Scientist: The target is a DUF559 domain-containing protein from Gammaproteobacteria, possibly just one domain of it: MTKIYNQKRTKSLRSQLRANMTDPERRLWRYLRKNQLGVKVRRQFGIGRYIVDFYCPAKRLVIEVDGDSHYTEEGMAYDQVRDQYMASLGICVMRFTNQQVMQEMEGVVDVIAAELKK

The starting nanobody, numbered sequentially rather than by an antibody scheme, is: QVQLQESGGGLVQPGGSLRLSCAASGFTFSLYNMGWFRQAPGKEREFVAASNGARGRTNYADSVKGRFTISTDNAKNTVYLQMNSLNSGDTAVYYCAAGAGSYIGGFKPENVDYWGQGTQVTVSS

A model of the two together, with the target as the first chain:
């Protein structure tokens, strides 16, 4: 069986990304860490060839914080391929903009918490 | 209390157009994916279109691509479905849907958090 999670090919990049999270990622992580929402959330987690910002294994939920480049045609096409792969594994993806995380954190956390309680 | 209120349904001739509206309240509209499903008599509810207004992403069922356009107005907490070039296969009850999770290519019914009551669209000569 092919290993899907945290493959060796992404190990170095996963470690680098954990050490150098963006400011929006760091802010959201403060609310997700230490099981604060009732479940374990992992950061910079490997799923197949992809590295996702946050992953909750118990709920099969990916949470992404996306910069402005994800709203170009090129970024949206990449996200669609990535999301299709996640759904093939039964994984739900929630995506938030940097602006939502930086300016609407209470709402973002509330929506995530509601999803995690399902 | 979450509410999704559809409007704009009705009877239309083939080739005609309708614009559906869904006014939402009781949740943070900009953080939810909004979409439309439809259900013809004797058939399962099927995906039509979805939008994440904050991210500008839209998805459409193959059967409606090029004919239907989904859009949102965050100031009014409203999602729209512009339906053009209607044919008899579009006859159904159309449901507004809201979901916080994003599943491939739009919503699946099991991933919808809130449903509207539905509005009838009938295409007949």
């Amino acid at each position: 069986m092919t290993k899907i999670y945290n493959q060796k090919r992404t190990k170095s990049l996963r470690s680098q990304l954990r050490a150098n999270m963006t400011d929006p990622e760091r802010r959201l992580w403060r609310y997700l860490r230490k099981n604060q929402l009732g479940v374990k959330v992992r950061r910079q987690f490997g799923i197949g060839r992809y590295i996702v910002d946050f992953y909750c294994p118990a709920k099969r939920l990916v949470i992404e914080v996306d910069g402005d480049s994800h709203y170009t045609e090129e970024g949206m096409a990449y996200d669609q391929v990535r999301d299709q792969y996640m759904a093939s594994l039964g994984i739900c993806v929630m995506r938030f903009t940097n602006q939502q995380v930086m300016q609407e954190m209470e709402g973002v956390v509330d929506v995530i918490a509601a999803e995690l309680k399902k | 209390q979450v509410q999704l209120q559809e409007s704009g349904g009705g009877l239309v001739q083939p080739g005609g157009s309708l614009r559906l509206s869904c006014a939402a309240s009781g949740f943070t509209f900009s953080l939810y994916n909004m979409g439309w499903f439809r259900q013809a008599p004797g058939k399962e509810r099927e995906f039509v279109a979805a939008s994440n207004g904050a991210r500008g992403r839209t998805n459409y069922a193959d059967s409606v691509k090029g004919r239907f356009t989904i859009s949102t107005d965050n100031a009014k907490n409203t999602v729209y479905l512009q339906m053009n070039s209607l044919n008899s296969g579009d006859t159904a009850v159309y449901y507004c849907a809201a979901g916080a999770g994003s599943y491939i290519g739009g919503f699946k019914p099991e991933n919808v958090d809130y449903w509207g009551q539905g509005t009838q669209v009938t295409v007949s000569s």

Colleague: Everything said here about structures and binding comes from computed predictions, not measurements.

Scientist: Should I prioritize p.Ala100Ile/p.Ser102Tyr, in the binder's CDR3?

Colleague: No, predicted binding falls. Both side chains grow, but neither the starting design nor this candidate has a reliable placement on the target, so contacts can't explain the drop.

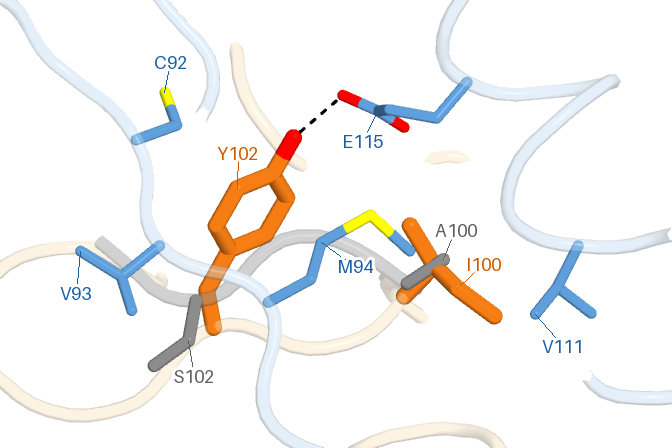
The p.Ala100Ile/p.Ser102Tyr sites near target Cys92, Val93 and Glu115, with old side chains gray, new ones orange and target residues blue. Throughout, dashed lines are the polar contacts of just the one model drawn; the description keeps to bonds found in a majority of the models.

Scientist: Is p.Ala54Gly/p.Lys108Tyr, in CDR2 and CDR3, tighter or looser than the baseline?

Colleague: Looser, by prediction. It removes a methyl group and trades a positive charge for an aromatic ring, with the binding position still uncertain.

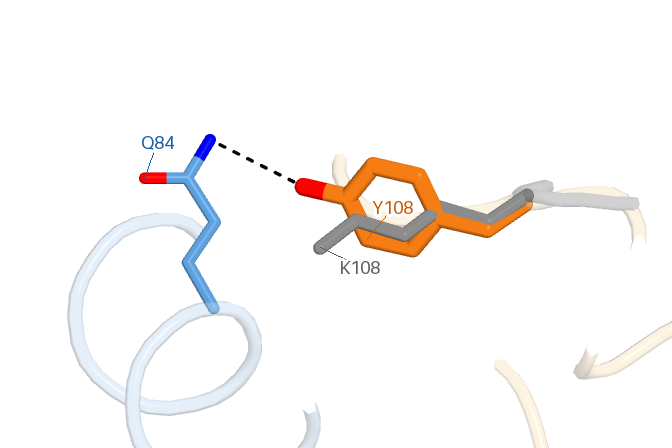
The p.Lys108Tyr site near target Gln84, with the old binder laid onto the new pose.

Scientist: True or false: p.Gly101Asp/p.Ser102Asp strengthens binding.

Colleague: False; modelled binding weakens. CDR3 gains adjacent negative charges, but there is no dependable pose to show what they meet.

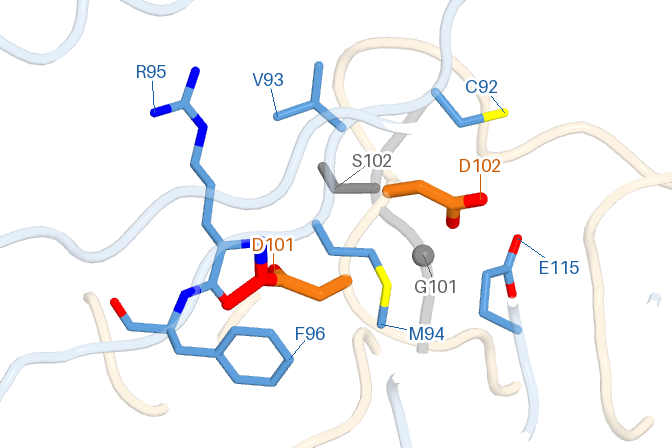
The p.Gly101Asp/p.Ser102Asp sites near target Cys92 to Phe96 and Glu115, with the old binder overlaid on the new pose.

Scientist: Is p.Leu31Phe/p.Ile104Pro worth prioritizing?

Colleague: Not particularly; predicted binding is about unchanged. A ring in CDR1 and a backbone-stiffening proline in CDR3 leave the docking unresolved.

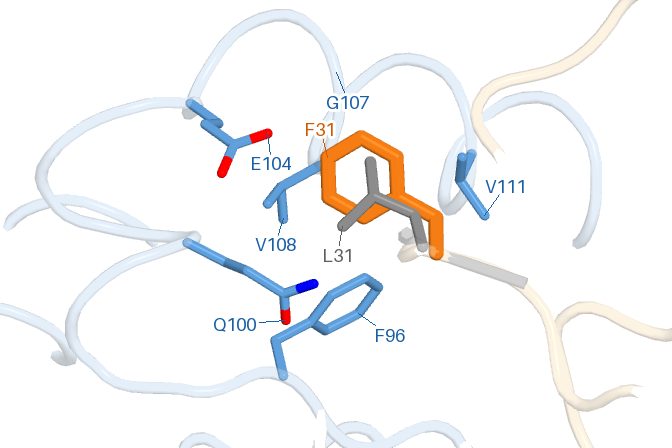
The p.Leu31Phe site near target Phe96, Gln100, Val108 and Val111.

Scientist: Does p.Asn52Tyr/p.Tyr103Ala bind more tightly or more loosely?

Colleague: Neither; expected affinity roughly matches the baseline. CDR2 gains a tyrosine and CDR3 loses one. Without a settled pose, that says little about either position.

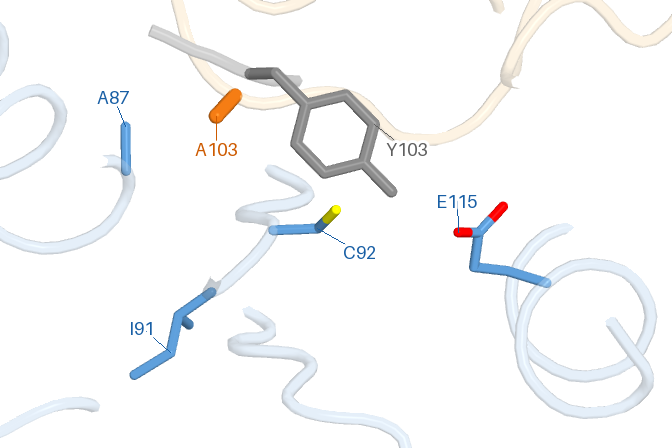
The p.Tyr103Ala site near target Ala87, Ile91, Cys92 and Glu115.

Scientist: True or false: p.Leu31Tyr/p.Ser102Val improves binding.

Colleague: False; computed binding gets weaker. The extra bulk in CDR1 and CDR3 yields no trustworthy interface to interpret.

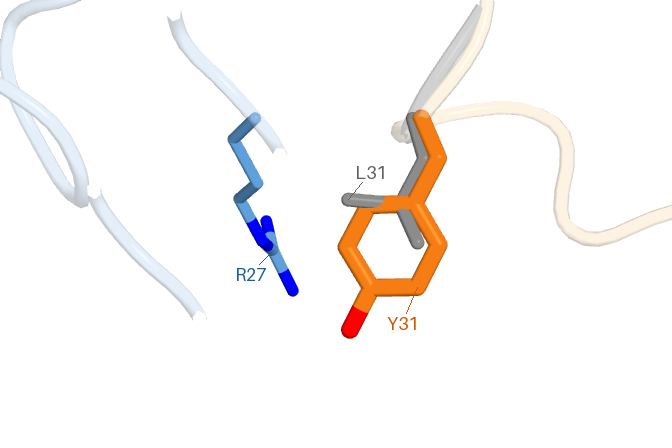
The p.Leu31Tyr site near target Arg27, with the old binder laid onto the new pose.

Scientist: Should p.Tyr103Lys/p.Asp113Asn be a priority?

Colleague: No, binding is predicted to fall. Both substitutions make CDR3 more positive, but the placement stays uncertain and neither can be blamed individually. The starting design remains the baseline.

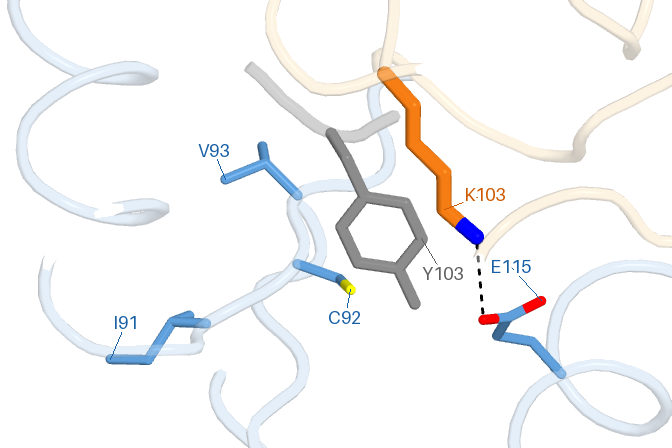
The p.Tyr103Lys site near target Ile91, Cys92, Val93 and Glu115.

Scientist: Is p.Gly101Val tighter or looser?

Colleague: Far tighter in the prediction, and it becomes the baseline. The binder now has a defined pose, with Val101 in CDR3 resting against the target's strand residue Cys92 and helix residue Glu115. Valine supplies a compact nonpolar surface where glycine has no side chain. Its branching also favors an extended backbone, which may help CDR3 settle beside the target strand.

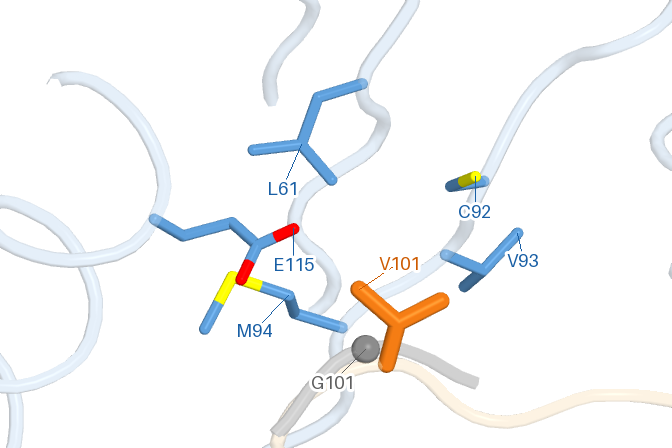
The p.Gly101Val site among target Leu61, Cys92, Val93, Met94 and Glu115.

Scientist: True or false: adding p.Arg57Met/p.Asp113Asn strengthens binding.

Colleague: True, predicted binding improves, and both carry forward. In CDR2, Arg57 forms a salt bridge with target Asp79 but sits near the like-charged target Arg95; Met57 instead lies against target Met76. In CDR3, Asp113 pairs with target Lys118 but is close to the negative target Glu115; neutral Asn113 hydrogen-bonds to that glutamate. Binder Ser30 also gains a hydrogen bond to target Glu104, and binder Ala100 meets target Glu115. Relieving repulsion may outweigh the lost salt bridges, though the credit can't be divided.

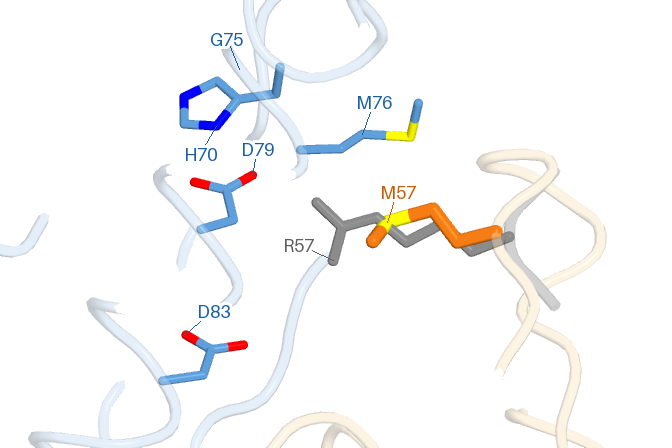
The p.Arg57Met site near target His70, Met76 and Asp79.

Scientist: Would you prioritize p.Gly105Leu/p.Asn113Ser?

Colleague: No, expected binding falls. Binder Gly105 only grazes target Asp83, Gln84 and Ala87, whereas Leu105 leans on Gln84. Binder Ser113 keeps the hydrogen bond to target Glu115 and adds one to Lys118. However, binder Ile104 loses its packing against target Asp83, so the new contacts may come at the expense of the loop's fit.

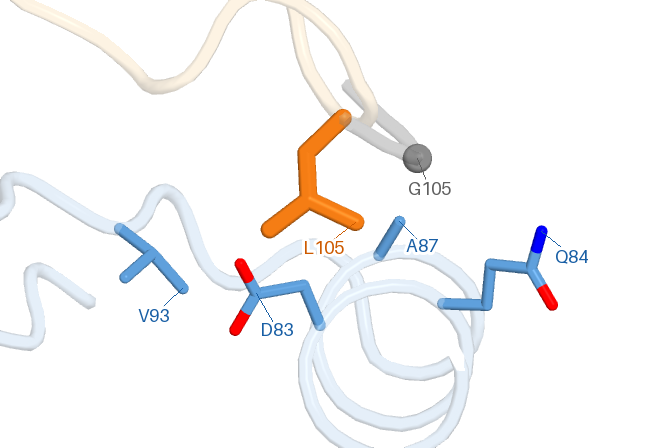
The p.Gly105Leu site near target Asp83, Gln84, Ala87 and Val93.

Scientist: Is p.Tyr32Ala/p.Gly105Arg tighter or looser than the baseline?

Colleague: Far looser, as modelled, and the pose is no longer reliable. Alanine removes the CDR1 ring that covers target Val111, while arginine puts a long, charged side chain where glycine skims the target's helix. Either could be responsible.

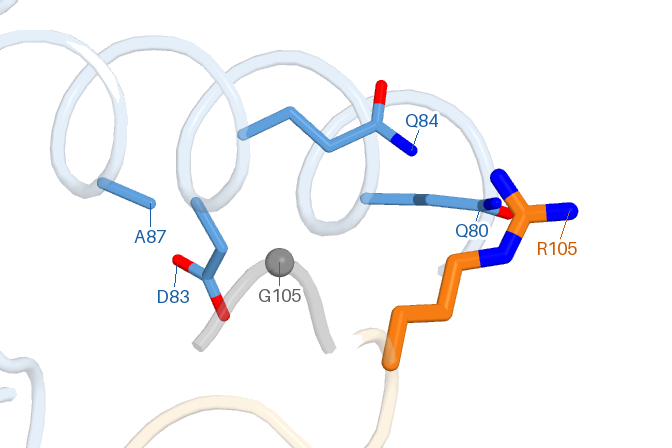
The p.Gly105Arg site near target Gln80, Asp83, Gln84 and Ala87, with the variant laid onto the earlier design's pose.

Scientist: True or false: p.Tyr32Asn alone strengthens binding.

Colleague: False; predicted binding is much weaker. Binder Tyr32 covers target Val111, but the smaller, polar Asn32 makes no stable contact. Binder Ala100 also loses target Glu115, although binder Val101 picks it up and binder Asn113 gains a hydrogen bond to target Lys118. This single substitution suggests that the ring's nonpolar contact matters, which fits the alanine result too.

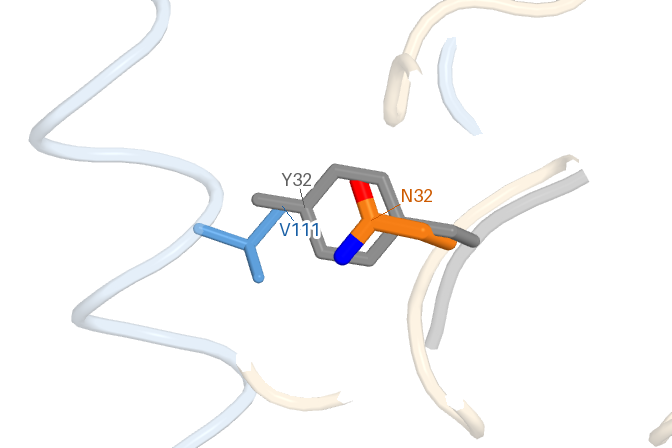
The p.Tyr32Asn site beside target Val111.

Scientist: Should I prioritize p.Met57Ile/p.Ile104Tyr?

Colleague: There's no particular reason to; computed binding stays about level, and the baseline stands. Binder Ile57 keeps methionine's contact with target Met76. Binder Tyr104 retains isoleucine's contacts with target Gln80 and Asp83 and reaches Asp79 and Arg95 as well. Touching more of the target brings no evident net gain here.

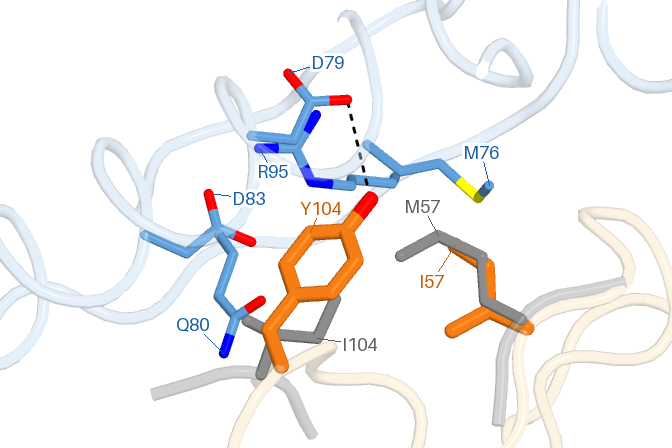
The p.Met57Ile/p.Ile104Tyr sites near target Met76, Asp79, Gln80, Asp83 and Arg95.

Scientist: Tighter or looser with p.Ser102Asn/p.Gly106Leu?

Colleague: Tighter, by prediction, making this the new baseline. Binder Ser102 hydrogen-bonds to target Asp83 and lies against target Val93, pairing with its backbone. Asn102 keeps that backbone pairing but trades the other contacts for packing against target Arg95 and a hydrogen bond to its backbone. Binder Leu106 just brushes target Ala87, where glycine has no steady contact.

Elsewhere, binder Tyr103 gains packing against target Asp83 as binder Ile104 gives it up, and binder Leu31 leaves target Val111. Asparagine's amide plausibly fastens CDR3 further along the strand, but neither substitution is tested alone.

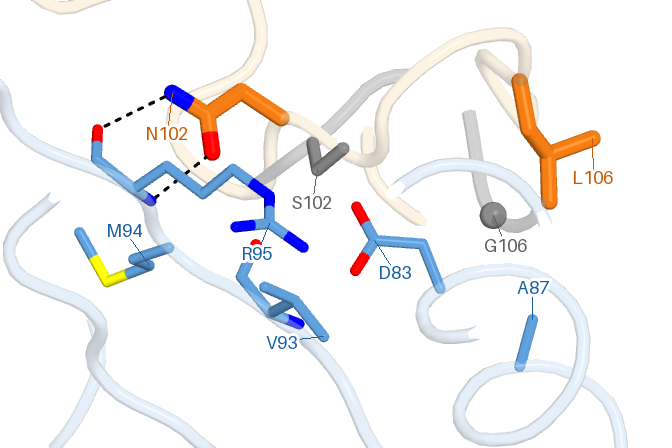
The p.Ser102Asn/p.Gly106Leu sites near target Asp83, Ala87, Val93 and Arg95.

Scientist: True or false: p.Tyr103Phe/p.Ile104Leu improves binding.

Colleague: False; modelled binding weakens. Binder Tyr103 nestles among target Asp83, Ala87, Ile91, Cys92 and Val93, hydrogen-bonding to the Ile91 backbone. Phe103 holds none of these steadily. Binder Ile104 touches target Gln80 and Arg95, and its backbone hydrogen-bonds to target Asp83. Leu104 lies against Asp79, Gln80 and Asp83, without that bond or the Arg95 contact. Binder Leu31 regains target Val111, apparently too little to compensate.

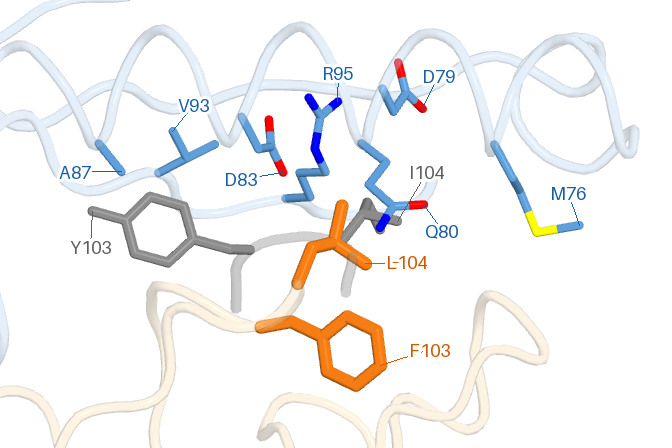
The p.Tyr103Phe/p.Ile104Leu sites near target Asp79, Gln80, Asp83, Ala87, Val93 and Arg95.

Scientist: Does p.Gly105Met deserve priority?

Colleague: No, predicted binding drops. A faint contact between binder Gly105 and target Gln80 gives way to an equally faint one between Met105 and target Ala87. Binder Tyr103 loses target Asp83, while binder Leu31 regains target Val111. Together with the leucine and arginine candidates, this suggests the loop needs glycine's small size or flexibility here.

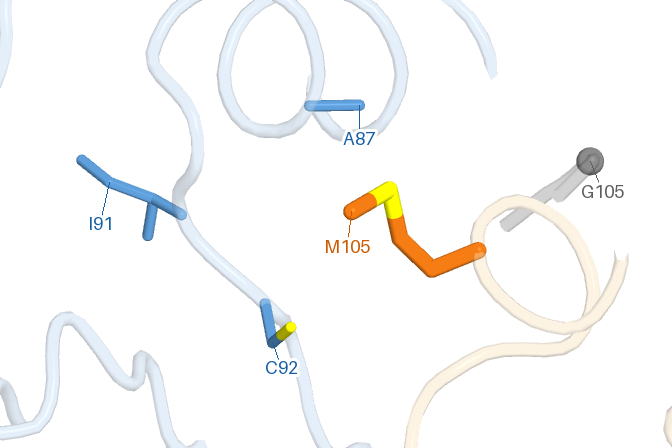
The p.Gly105Met site near target Ala87, Ile91 and Cys92, with the old binder laid onto the new pose.

Scientist: Is p.Tyr103Trp/p.Ile104Leu tighter or looser?

Colleague: It is expected to be looser. Binder Trp103 keeps none of tyrosine's contacts steadily, and Leu104 merely grazes target Asp83, losing isoleucine's hold on Gln80 and Arg95. Binder Leu31 again reaches target Val111. The larger ring apparently can't reproduce tyrosine's fit and hydrogen bond, though leucine may share the blame.

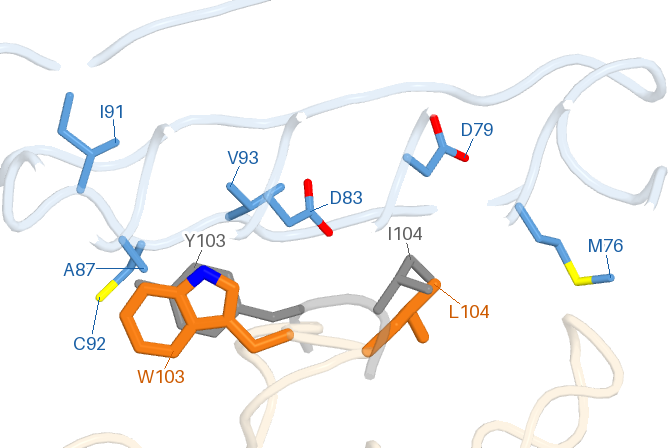
The p.Tyr103Trp/p.Ile104Leu sites near target Asp79, Asp83, Ala87, Ile91 and Val93.

Scientist: True or false: p.Tyr103Phe by itself strengthens binding.

Colleague: False; computed binding gets weaker. Only a hydroxyl is removed, yet the binder's ring loses its stable packing along with the hydrogen bond to target Ile91. Binder Leu31's return to target Val111 doesn't make up for it. The hydroxyl probably anchors the ring between the target's helix and strand.

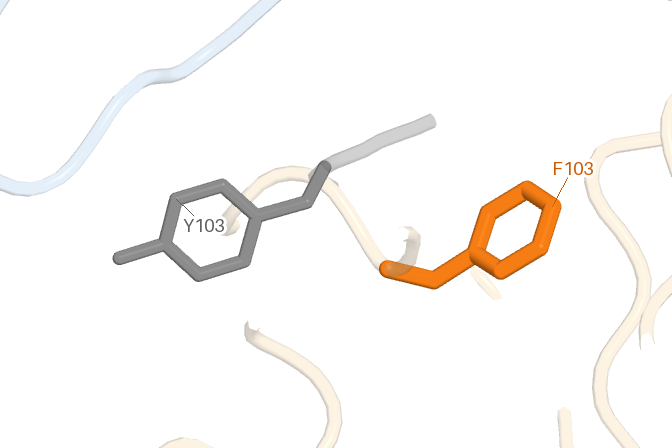
The p.Tyr103Phe site, with the old binder laid onto the new pose and no target residue close enough to draw.

Scientist: Which design comes out best overall?

Colleague: The one carrying p.Arg57Met/p.Gly101Val/p.Ser102Asn/p.Gly106Leu/p.Asp113Asn. It is predicted to bind far better than the start, with a confidently modelled interface. Its sequence is: QVQLQESGGGLVQPGGSLRLSCAASGFTFSLYNMGWFRQAPGKEREFVAASNGARGMTNYADSVKGRFTISTDNAKNTVYLQMNSLNSGDTAVYYCAAGAVNYIGLFKPENVNYWGQGTQVTVSS

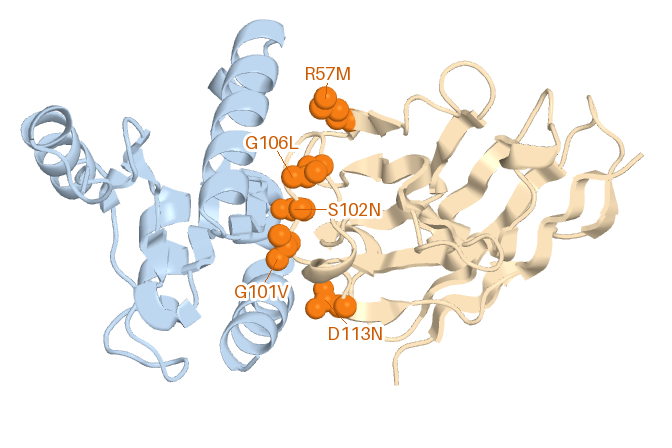
The whole final complex, with the target pale blue, the binder pale orange and side chains that differ from the start as orange spheres.

Scientist: So what does this target want from a binder?

Colleague: The predictions favor a CDR3 that lies along the target's Cys92 to Arg95 strand. That means a compact nonpolar valine at binder position 101, asparagine at 102 bonding to the strand's backbone, and tyrosine at 103 with its hydroxyl intact. Binder Ile104 meets target Gln80, Asp83 and Arg95, although tyrosine there is tolerated in one paired candidate. Binder Ala100 and a neutral hydrogen-bonding side chain at 113 suit target Glu115.

In CDR1, the models favor an aromatic Tyr32 over target Val111, with binder Leu31 against target Phe96, Gln100, Gly107 and Val108, and the binder's Ser30 backbone bonded to target Gln100. In CDR2, Arg55 engages target His70 and forms salt bridges with Asp66 and Asp79 despite the nearby Arg95, though no candidate tests it.

The predictions argue against shrinking binder Tyr32, swapping Tyr103 for another aromatic residue, or putting a bulky side chain in place of Gly105. More tentatively, they disfavor charges at binder positions 57 and 113, where each sits near a like charge on the target.